The starting design was a 126-residue nanobody (VHH), modelled against a mostly helical surface of the bacterial FAD assembly factor SdhE.

Target sequence: MDILRKKLLFRSSHRGTKEMDILLGTFFKDNYDLLNEKELLEFKLLLMITDKALSDWLIMGKNAPEIDNIEISKRLKEYVIKRALKN

Starting nanobody: QVQLQESGGGLVMTGGSLRLSCAVSGRTFSVLVMAWFRQAPGKEREFVSGMFWDGSFKYSADSVKDRFTISRDKTKNTVYLQMNSLKPEDTAVYYCAAITLGGRNATPDNLFKVYWGQGTQVTVSS

A model of the two together, with the target as the first chain:
């Protein structure tokens, strides 16, 4: 795992809310070998968004163009619903 | 706590249509995903269709994706399963499920909590 991926794994797992730490951290862990350089930079941008904004967008369904414009956010939503349905 | 009550099941002929309803009450703000599952006699419960509570990212099992549509009425907190072109193999008890995040005690193994309805019988006859 390269330096960028190691930094992103740590940052995605230590955001400050338990549920978001788990969702983002496991998303990255499950996908880190599949992300190209562009997608890794997009994930970095996603991590710069506050937990409140991400939670409002992902959980409460609040419209957030700044998140939707980050292409990897669509993969995050897909990951979350598929994981939720496997329970 | 989330409470679910299904309705709309019954007997229908092959090729017919049926719409199931799921009334959702309680802490509905905590619901992340709504889903329908079904269980036929002697088989395990299987996923049918699901969506985020906000109506986005609808997802259905391959066996039903061209025939069944999940939707939600935001004004009533009611989730629907529209079932068209029904076949005898669709005969099952259909369950509504609400999926929430596990809260402060969440772990990777128990991230989600699932609330189930009591189920409604759908029987498709020849």
């Amino acid at each position: 795992m390269d330096i960028l991926r190691k930094k992103l794994l740590f940052r995605s797992s230590h955001r400050g809310t338990k549920e978001m730490d788990i969702l983002l951290g496991t998303f990255f862990k499950d996908n880190y070998d599949l992300l190209n350089e562009k997608e890794l930079l997009e994930f970095k941008l996603l991590l710069m968004i506050t937990d409140k904004a991400l939670s409002d967008w992902l959980i409460m369904g609040k419209n957030a163009p700044e998140i939707d414009n980050i292409e990897i956010s669509k993969r995050l939503k897909e990951y979350v619903i598929k994981r939720a349905l496997k329970n | 706590q989330v409470q679910l009550q299904e309705s709309g099941g019954g007997l229908v002929m092959t090729g017919g249509s049926l719409r199931l309803s799921c009334a959702v009450s309680g802490r509905t703000f905590s619901v992340l995903v709504m889903a329908w599952f079904r269980q036929a006699p002697g088989k395990e419960r299987e996923f049918v269709s699901g969506m985020f509570w906000d109506g986005s990212f609808k997802y259905s099992a391959d066996s039903v994706k061209d025939r069944f549509t999940i939707s939600r009425d935001k004004t009533k907190n009611t989730v629907y399963l529209q079932m068209n072109s029904l076949k005898p193999e669709d005969t099952a008890v259909y369950y509504c499920a609400a999926i929430t995040l596990g809260g402060r005690n969440a772990t990777p193994d128990n991230l989600f909590k699932v609330y189930w309805g009591q189920g409604t019988q759908v029987t498709v006859s020849s």

Numbering runs sequentially along each chain, without an antibody scheme, and residues belong to the nanobody unless marked as the target's. In CDR2, Phe52, Phe57 and Tyr59 lay along the target helix spanning Lys77 to Leu85, joined by Val33 of CDR1 and the framework's Phe47. Leu32 rested on target Ile59. CDR3 reached both target Glu19, Ile22 and Leu23 and the target's C-terminal end.

All structures and binding changes here came from a model's predictions for each variant, and none was measured. Each candidate was made from the best design so far, called the parent, and compared with it.

The first candidate carried Ser56→Tyr in CDR2, where the serine only grazed target Lys77. Swapped into the parent, the mutation impaired predicted binding. The model could not place this variant reliably, so no new contacts explained the loss, though a large ring may have been hard to accommodate at this edge of the interface.

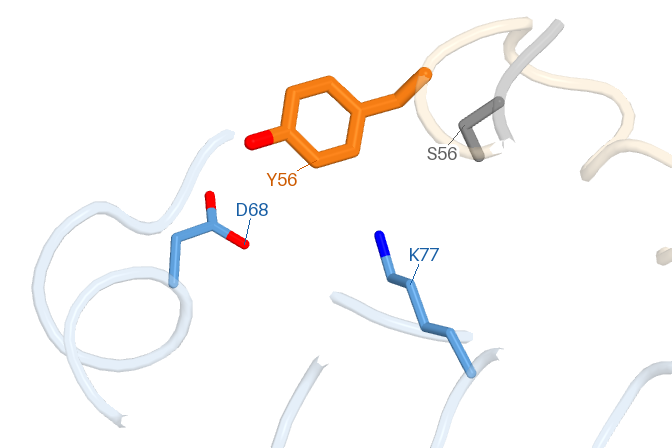
Ser56→Tyr near target Asp68 and Lys77, with the old side chain in gray, the new one in orange and target residues in blue. Here and below, any dashes link polar atoms that lie close in one sampled model; a bond that most other predictions lack is treated as absent in the text.

Leu32→Gln/Phe52→Tyr altered the leucine on target Ile59 and the ring set among target Leu58, Lys77, Val80 and Ile81. This variant was predicted to bind far less tightly than the parent, and it had no dependable pose. Both mutations brought polar groups to largely nonpolar contacts, a plausible cost that could not be assigned to either one.

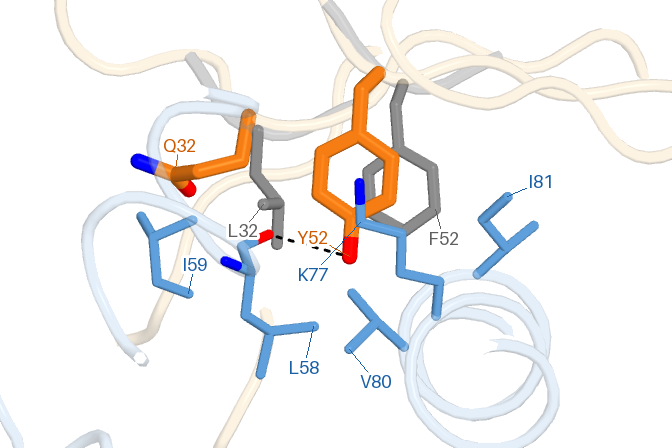
Leu32→Gln/Phe52→Tyr with target Leu58, Ile59, Lys77, Val80 and Ile81.

Gly50→Glu/Tyr59→Arg put charges into CDR2, where Gly50 had scarcely reached target Ile81 and Tyr59 had lain against target Lys82 and Leu85. The effect on computed binding was strongly detrimental. No trustworthy complex emerged. A glutamate might have been crowded beside the nonpolar target Ile81, or the tyrosine ring might have been missed.

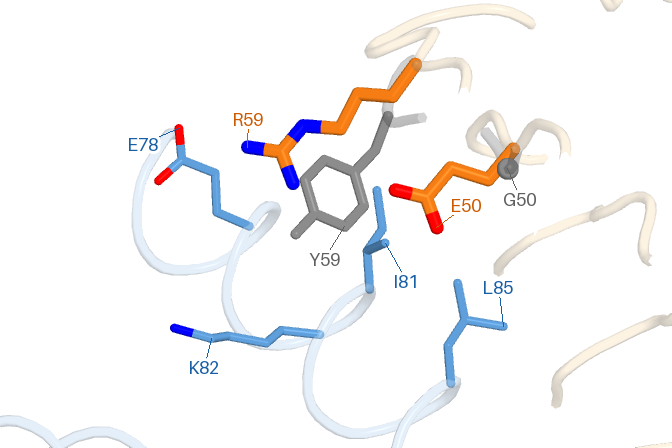
Gly50→Glu/Tyr59→Arg with target Glu78, Ile81, Lys82 and Leu85.

Asp54→Ala removed a CDR2 carboxylate that formed a salt bridge with target Lys77, from a residue that also touched target Gly61. The mutation left predicted affinity higher, and this candidate became the parent. Ala54 only brushed the target stretch from Leu58 to Gly61, but Leu32 gained target Leu58, and Ala106 made a backbone hydrogen bond to target Lys18. Perhaps the salt bridge had not repaid the cost of stripping water from the aspartate.

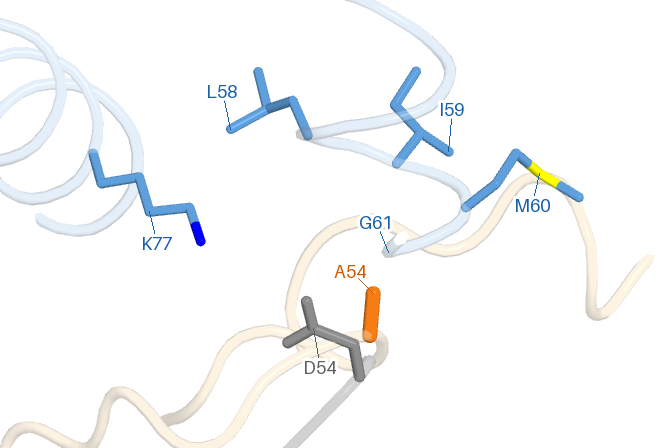
Asp54→Ala with target Leu58, Ile59, Met60, Gly61 and Lys77.

Leu111→Val/Val114→Tyr changed CDR3, where Leu111 sat on target Ile22 and Leu23 and Val114 met target Asn87. Introduced into the parent, the pair boosted modelled binding and was carried forward. Val111 kept the leucine's partners, while Tyr114 stayed on target Asn87 and hydrogen-bonded to the backbone of target Ala84. Leu101 gained target Leu23 and Phe112 gained target Val80, whereas Ile99 lost target Leu85 and Pro108 lost target Ile22. The loop seemed to have settled into a better fit, through either mutation or both.

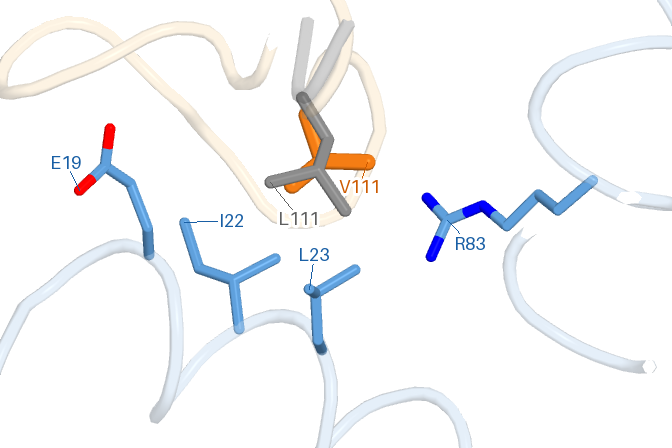
Leu111→Val with target Glu19, Ile22, Leu23 and Arg83.

Tyr59→Arg was then made by itself, replacing a ring that now contacted target Ile81, Lys82 and Leu85. Taken alone, it gave a variant expected to bind about as tightly as the parent, which was retained. Arg59 reached the same residues, presumably using its long carbon chain in place of the ring. That cast suspicion on Gly50→Glu in the earlier pair, although the parent had since changed.

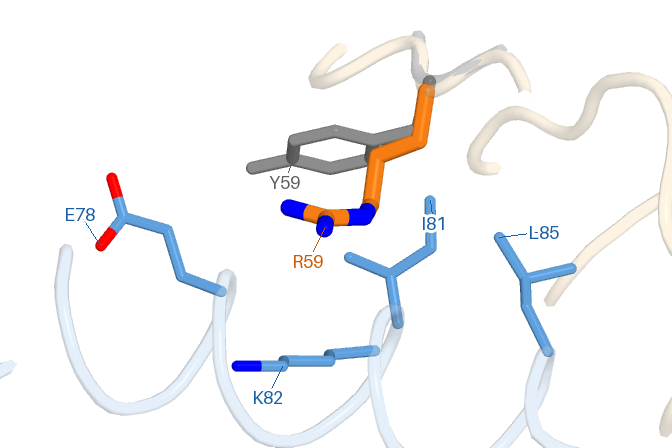
Tyr59→Arg with target Glu78, Ile81, Lys82 and Leu85.

Thr107→Arg/Phe112→Ile returned to CDR3. Thr107 had skimmed target Ile22, and Phe112 had nestled among target Leu23, Val80, Arg83 and Ala84. The effect on predicted binding was favorable, making this the new parent. Arg107 found no lasting partner, and Ile112 lay on target Ile22 and Leu23. The nanobody shifted, bringing Val33 onto target Val80 and framework Phe37 onto target Ala84 and Leu85. Meanwhile Leu32, Phe47 and Leu101 left target Leu58, Leu85 and Leu23, respectively. A smaller residue at 112 may have allowed this reseating, but neither mutation was tested separately.

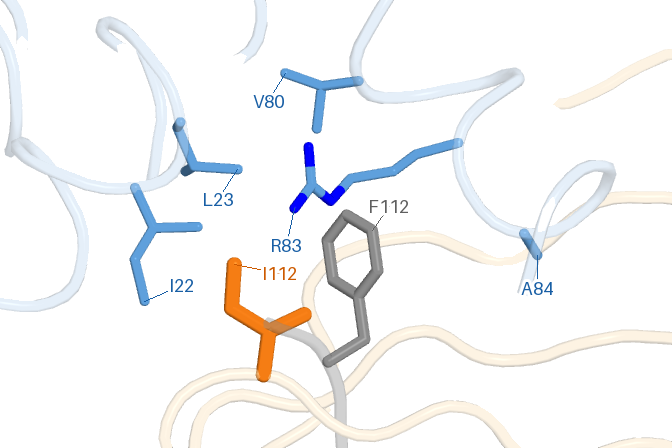
Phe112→Ile with target Ile22, Leu23, Val80, Arg83 and Ala84.

Phe57→Gln replaced the CDR2 ring that covered target Lys74, Lys77, Glu78 and Ile81. It left computed affinity much lower, with no convincing placement on the target. Lysine and glutamate have nonpolar stems beneath their charged tips, and a flexible amide probably covered these less well than a flat ring.

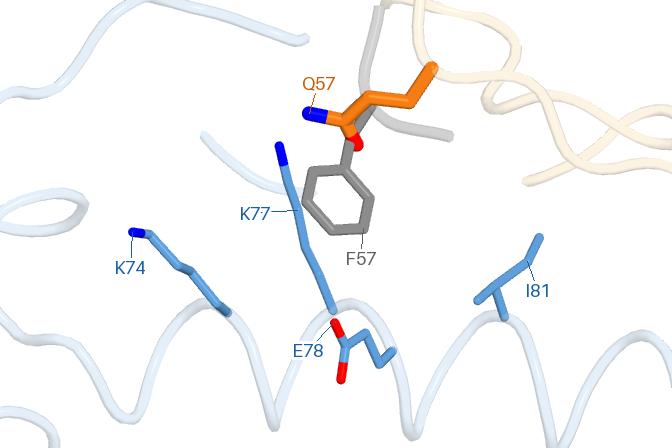
Phe57→Gln with target Lys74, Lys77, Glu78 and Ile81.

Gly50→Gln/Ile112→Val added a side chain where glycine just reached target Ile81, and shortened the one on target Ile22 and Leu23. Placed in the parent, the pair severely impaired predicted binding. The pose was unresolved. Both candidates that enlarged Gly50 had now fared badly, suggesting little room there, though a thinner contact at 112 could also have contributed.

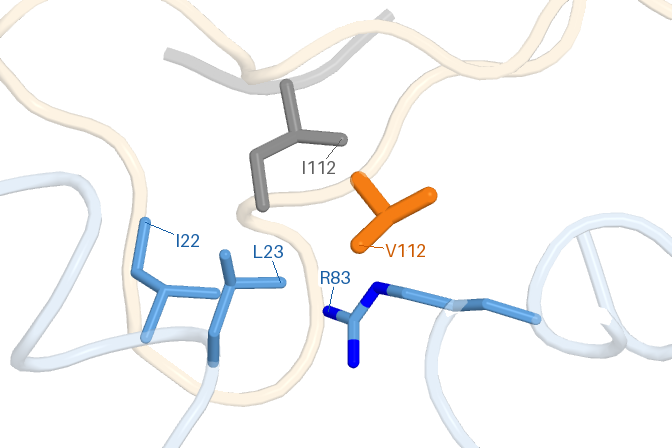
Ile112→Val, with the variant overlaid on the parent's pose, beside target Ile22, Leu23 and Arg83.

Tyr114→Ser removed a CDR3 ring that by now leaned on target Arg83, Ala84 and Asn87, with hydrogen bonds to that arginine and asparagine. The variant was modelled to bind about as tightly as the parent, and it was not adopted. Ser114 retained only the contact with target Ala84. The tyrosine's hydrogen bonds apparently added little, as often happens where water can substitute.

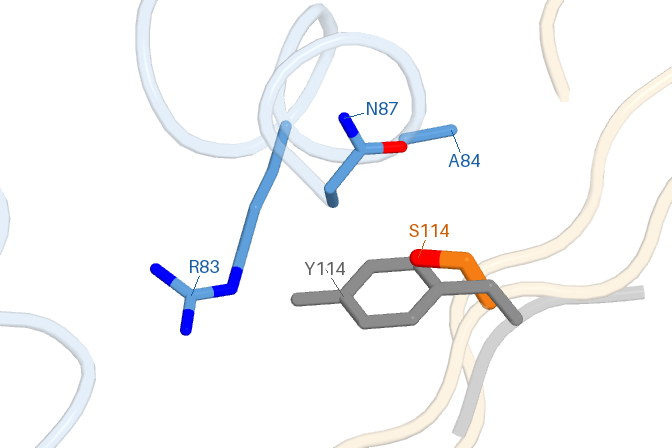
Tyr114→Ser with target Arg83, Ala84 and Asn87.

Leu101→Pro changed the CDR3 residue that bridged target Glu19 and Ile59. Its effect on predicted binding was highly detrimental, and the model settled on no reliable arrangement. Proline has less reach than leucine and restricts the backbone, so it may have both broken the bridge and bent the loop.

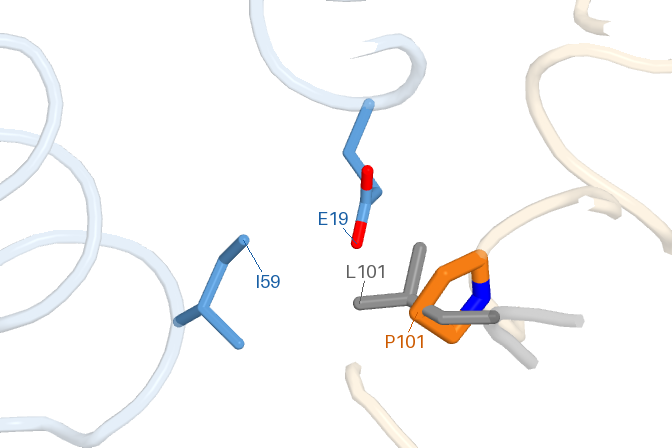
Leu101→Pro, with the variant overlaid on the parent's pose, beside target Glu19 and Ile59.

Phe57→Trp enlarged the ring lying across target Lys74, Lys77, Glu78 and Ile81. This left modelled affinity lower. Trp57 held the other partners but lost target Lys74, and Val33 came away from target Val80. An aromatic side chain could evidently still sit here, but the bulkier indole seemed to fit the helix less closely.

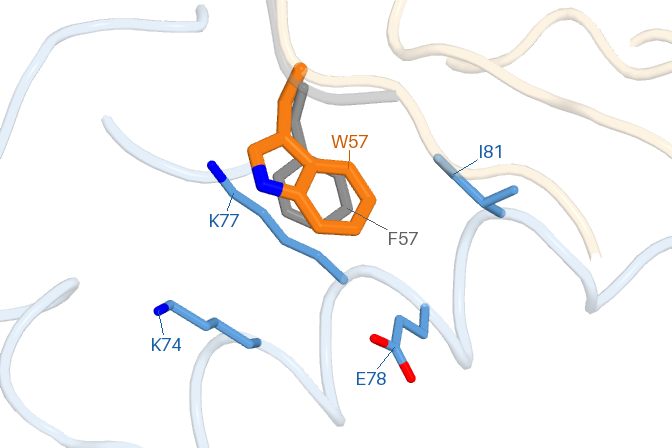
Phe57→Trp with target Lys74, Lys77, Glu78 and Ile81.

Phe57→Asn exchanged the same ring, on the same stretch of target helix, for a short amide. Swapped into the parent, it sharply impaired computed binding. As with glutamine, the placement was uncertain, consistent with a need for broad nonpolar cover at this position.

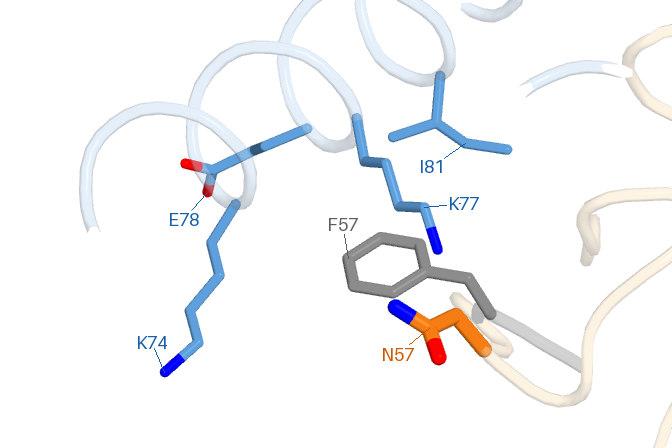
Phe57→Asn with target Lys74, Lys77, Glu78 and Ile81.

Phe52→Met/Ala54→Asp replaced the ring among target Leu58, Lys77, Val80 and Ile81, and restored aspartate where Ala54 now touched target Met60. The variant was expected to bind far less tightly than the parent, and it yielded no credible pose. Aspartate had already proved less favorable than alanine in an earlier parent, so the methionine's share of the loss was unknown.

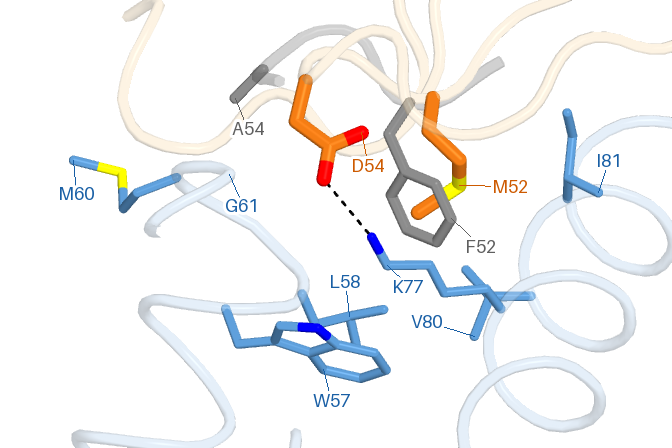
Phe52→Met/Ala54→Asp with target Trp57, Leu58, Met60, Gly61, Lys77, Val80 and Ile81.

Phe57→Leu put a smaller nonpolar side chain in place of the ring on target Lys74, Lys77, Glu78 and Ile81. The effect on modelled binding was severely detrimental. Leu57 kept all of these except target Lys74, and the nanobody moved. Val33 traded target Val80 for Ala84, Leu32 picked up target Val80, and Phe47 regained target Leu85, while Phe37 lost target Ala84 and Leu85. Hydrophobicity alone appeared insufficient, and the phenyl ring's shape may have helped set the whole pose.

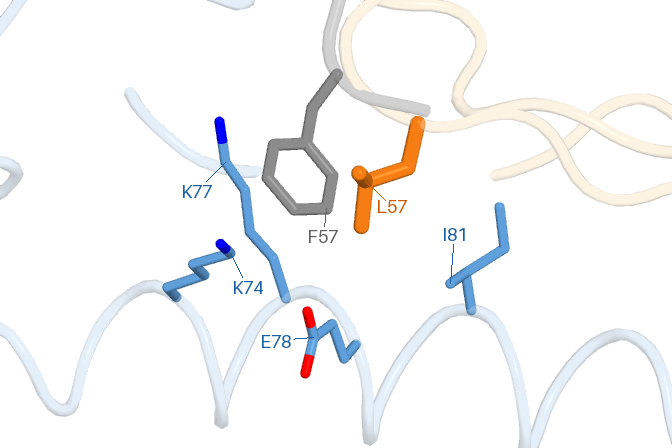
Phe57→Leu with target Lys74, Lys77, Glu78 and Ile81.

Phe52→Leu made the same exchange at the ring contacting target Leu58, Lys77, Val80 and Ile81. It left predicted affinity far lower. Leu52 no longer reached target Val80, which Leu32 now touched, and framework Arg45 lost target Leu85. Leucine probably underfilled the space that phenylalanine had occupied.

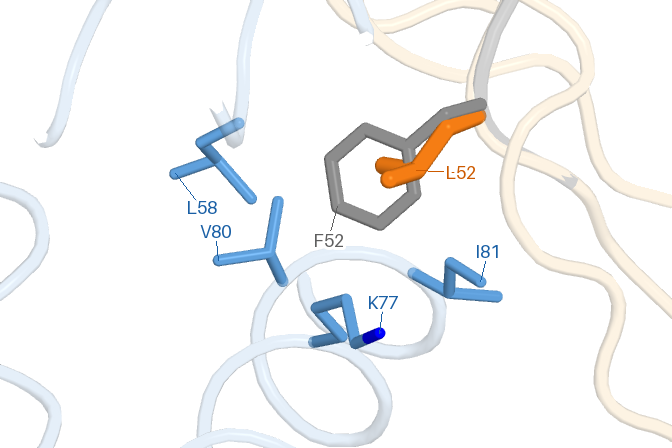
Phe52→Leu with target Leu58, Lys77, Val80 and Ile81.

Phe52→Asp put a carboxylate in place of that ring, beside target Lys77 and its nonpolar neighbors. In the parent, the mutation greatly impaired computed binding, and no well-defined complex was obtained. Any attraction to the lysine was likely outweighed by lost packing and the cost of burying a charge.

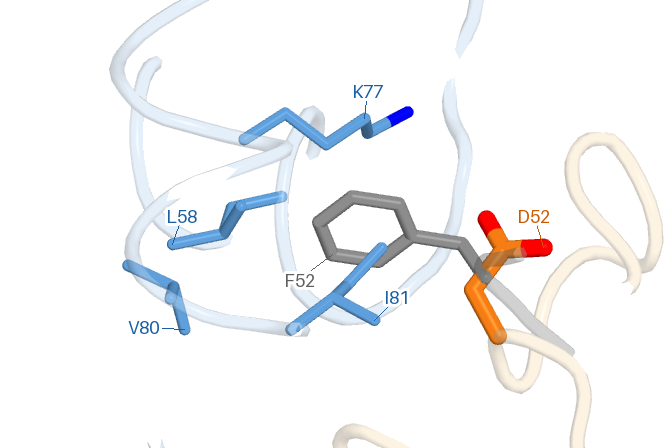
Phe52→Asp with target Leu58, Lys77, Val80 and Ile81.

Leu32→Tyr/Tyr114→Ile enlarged the CDR1 residue on target Ile59 and replaced the ring on target Arg83, Ala84 and Asn87. This variant was predicted to bind much less tightly than the parent, and its position on the target was unclear. Since position 114 had tolerated serine, crowding at 32 seemed the likelier cause, though a branched isoleucine could have brought its own problems.

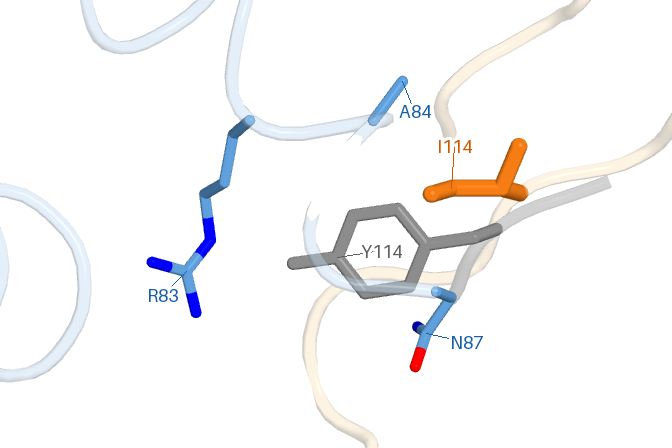
Tyr114→Ile with target Arg83, Ala84 and Asn87.

The best design overall was Asp54→Ala/Thr107→Arg/Leu111→Val/Phe112→Ile/Val114→Tyr. Its predicted binding was far better than that of the starting nanobody, and its interface was modelled with confidence.

Final nanobody: QVQLQESGGGLVMTGGSLRLSCAVSGRTFSVLVMAWFRQAPGKEREFVSGMFWAGSFKYSADSVKDRFTISRDKTKNTVYLQMNSLKPEDTAVYYCAAITLGGRNARPDNVIKYYWGQGTQVTVSS

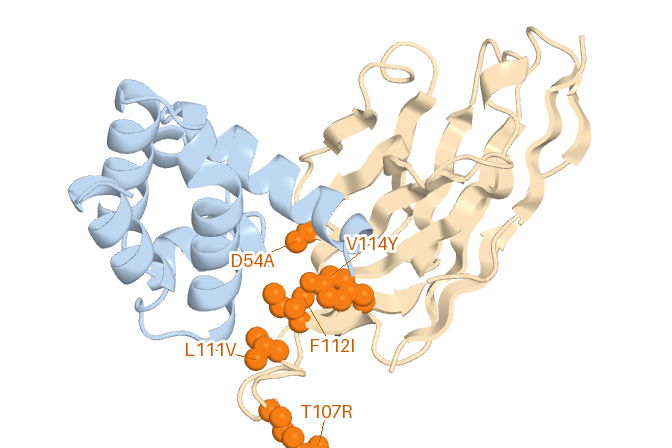
The whole final complex, with the target in pale blue, the nanobody in pale orange and the side chains that differ from the start as orange spheres.

Against SdhE, the predictions favored a largely nonpolar interface anchored by phenylalanines: Phe52 among target Leu58, Lys77, Val80 and Ile81, and Phe57 across target Lys74, Lys77, Glu78 and Ile81. Every replacement tried at either position did worse. Around this core they favored leucine at 101, bridging target Glu19 and Ile59, and alanine over aspartate at 54, even at the price of a salt bridge. Compact branched residues at 111 and 112 suited the patch around target Ile22, although each arrived with a second mutation. Positions 59 and 114 were more forgiving, accepting arginine and serine, respectively, with little predicted change.

The predictions disfavored leucine at 52 or 57, aspartate at 52, an amide or tryptophan at 57, and proline at 101. With less certainty, because the evidence came only from paired mutations, they also argued for keeping leucine at 32 and avoiding long polar side chains in place of Gly50.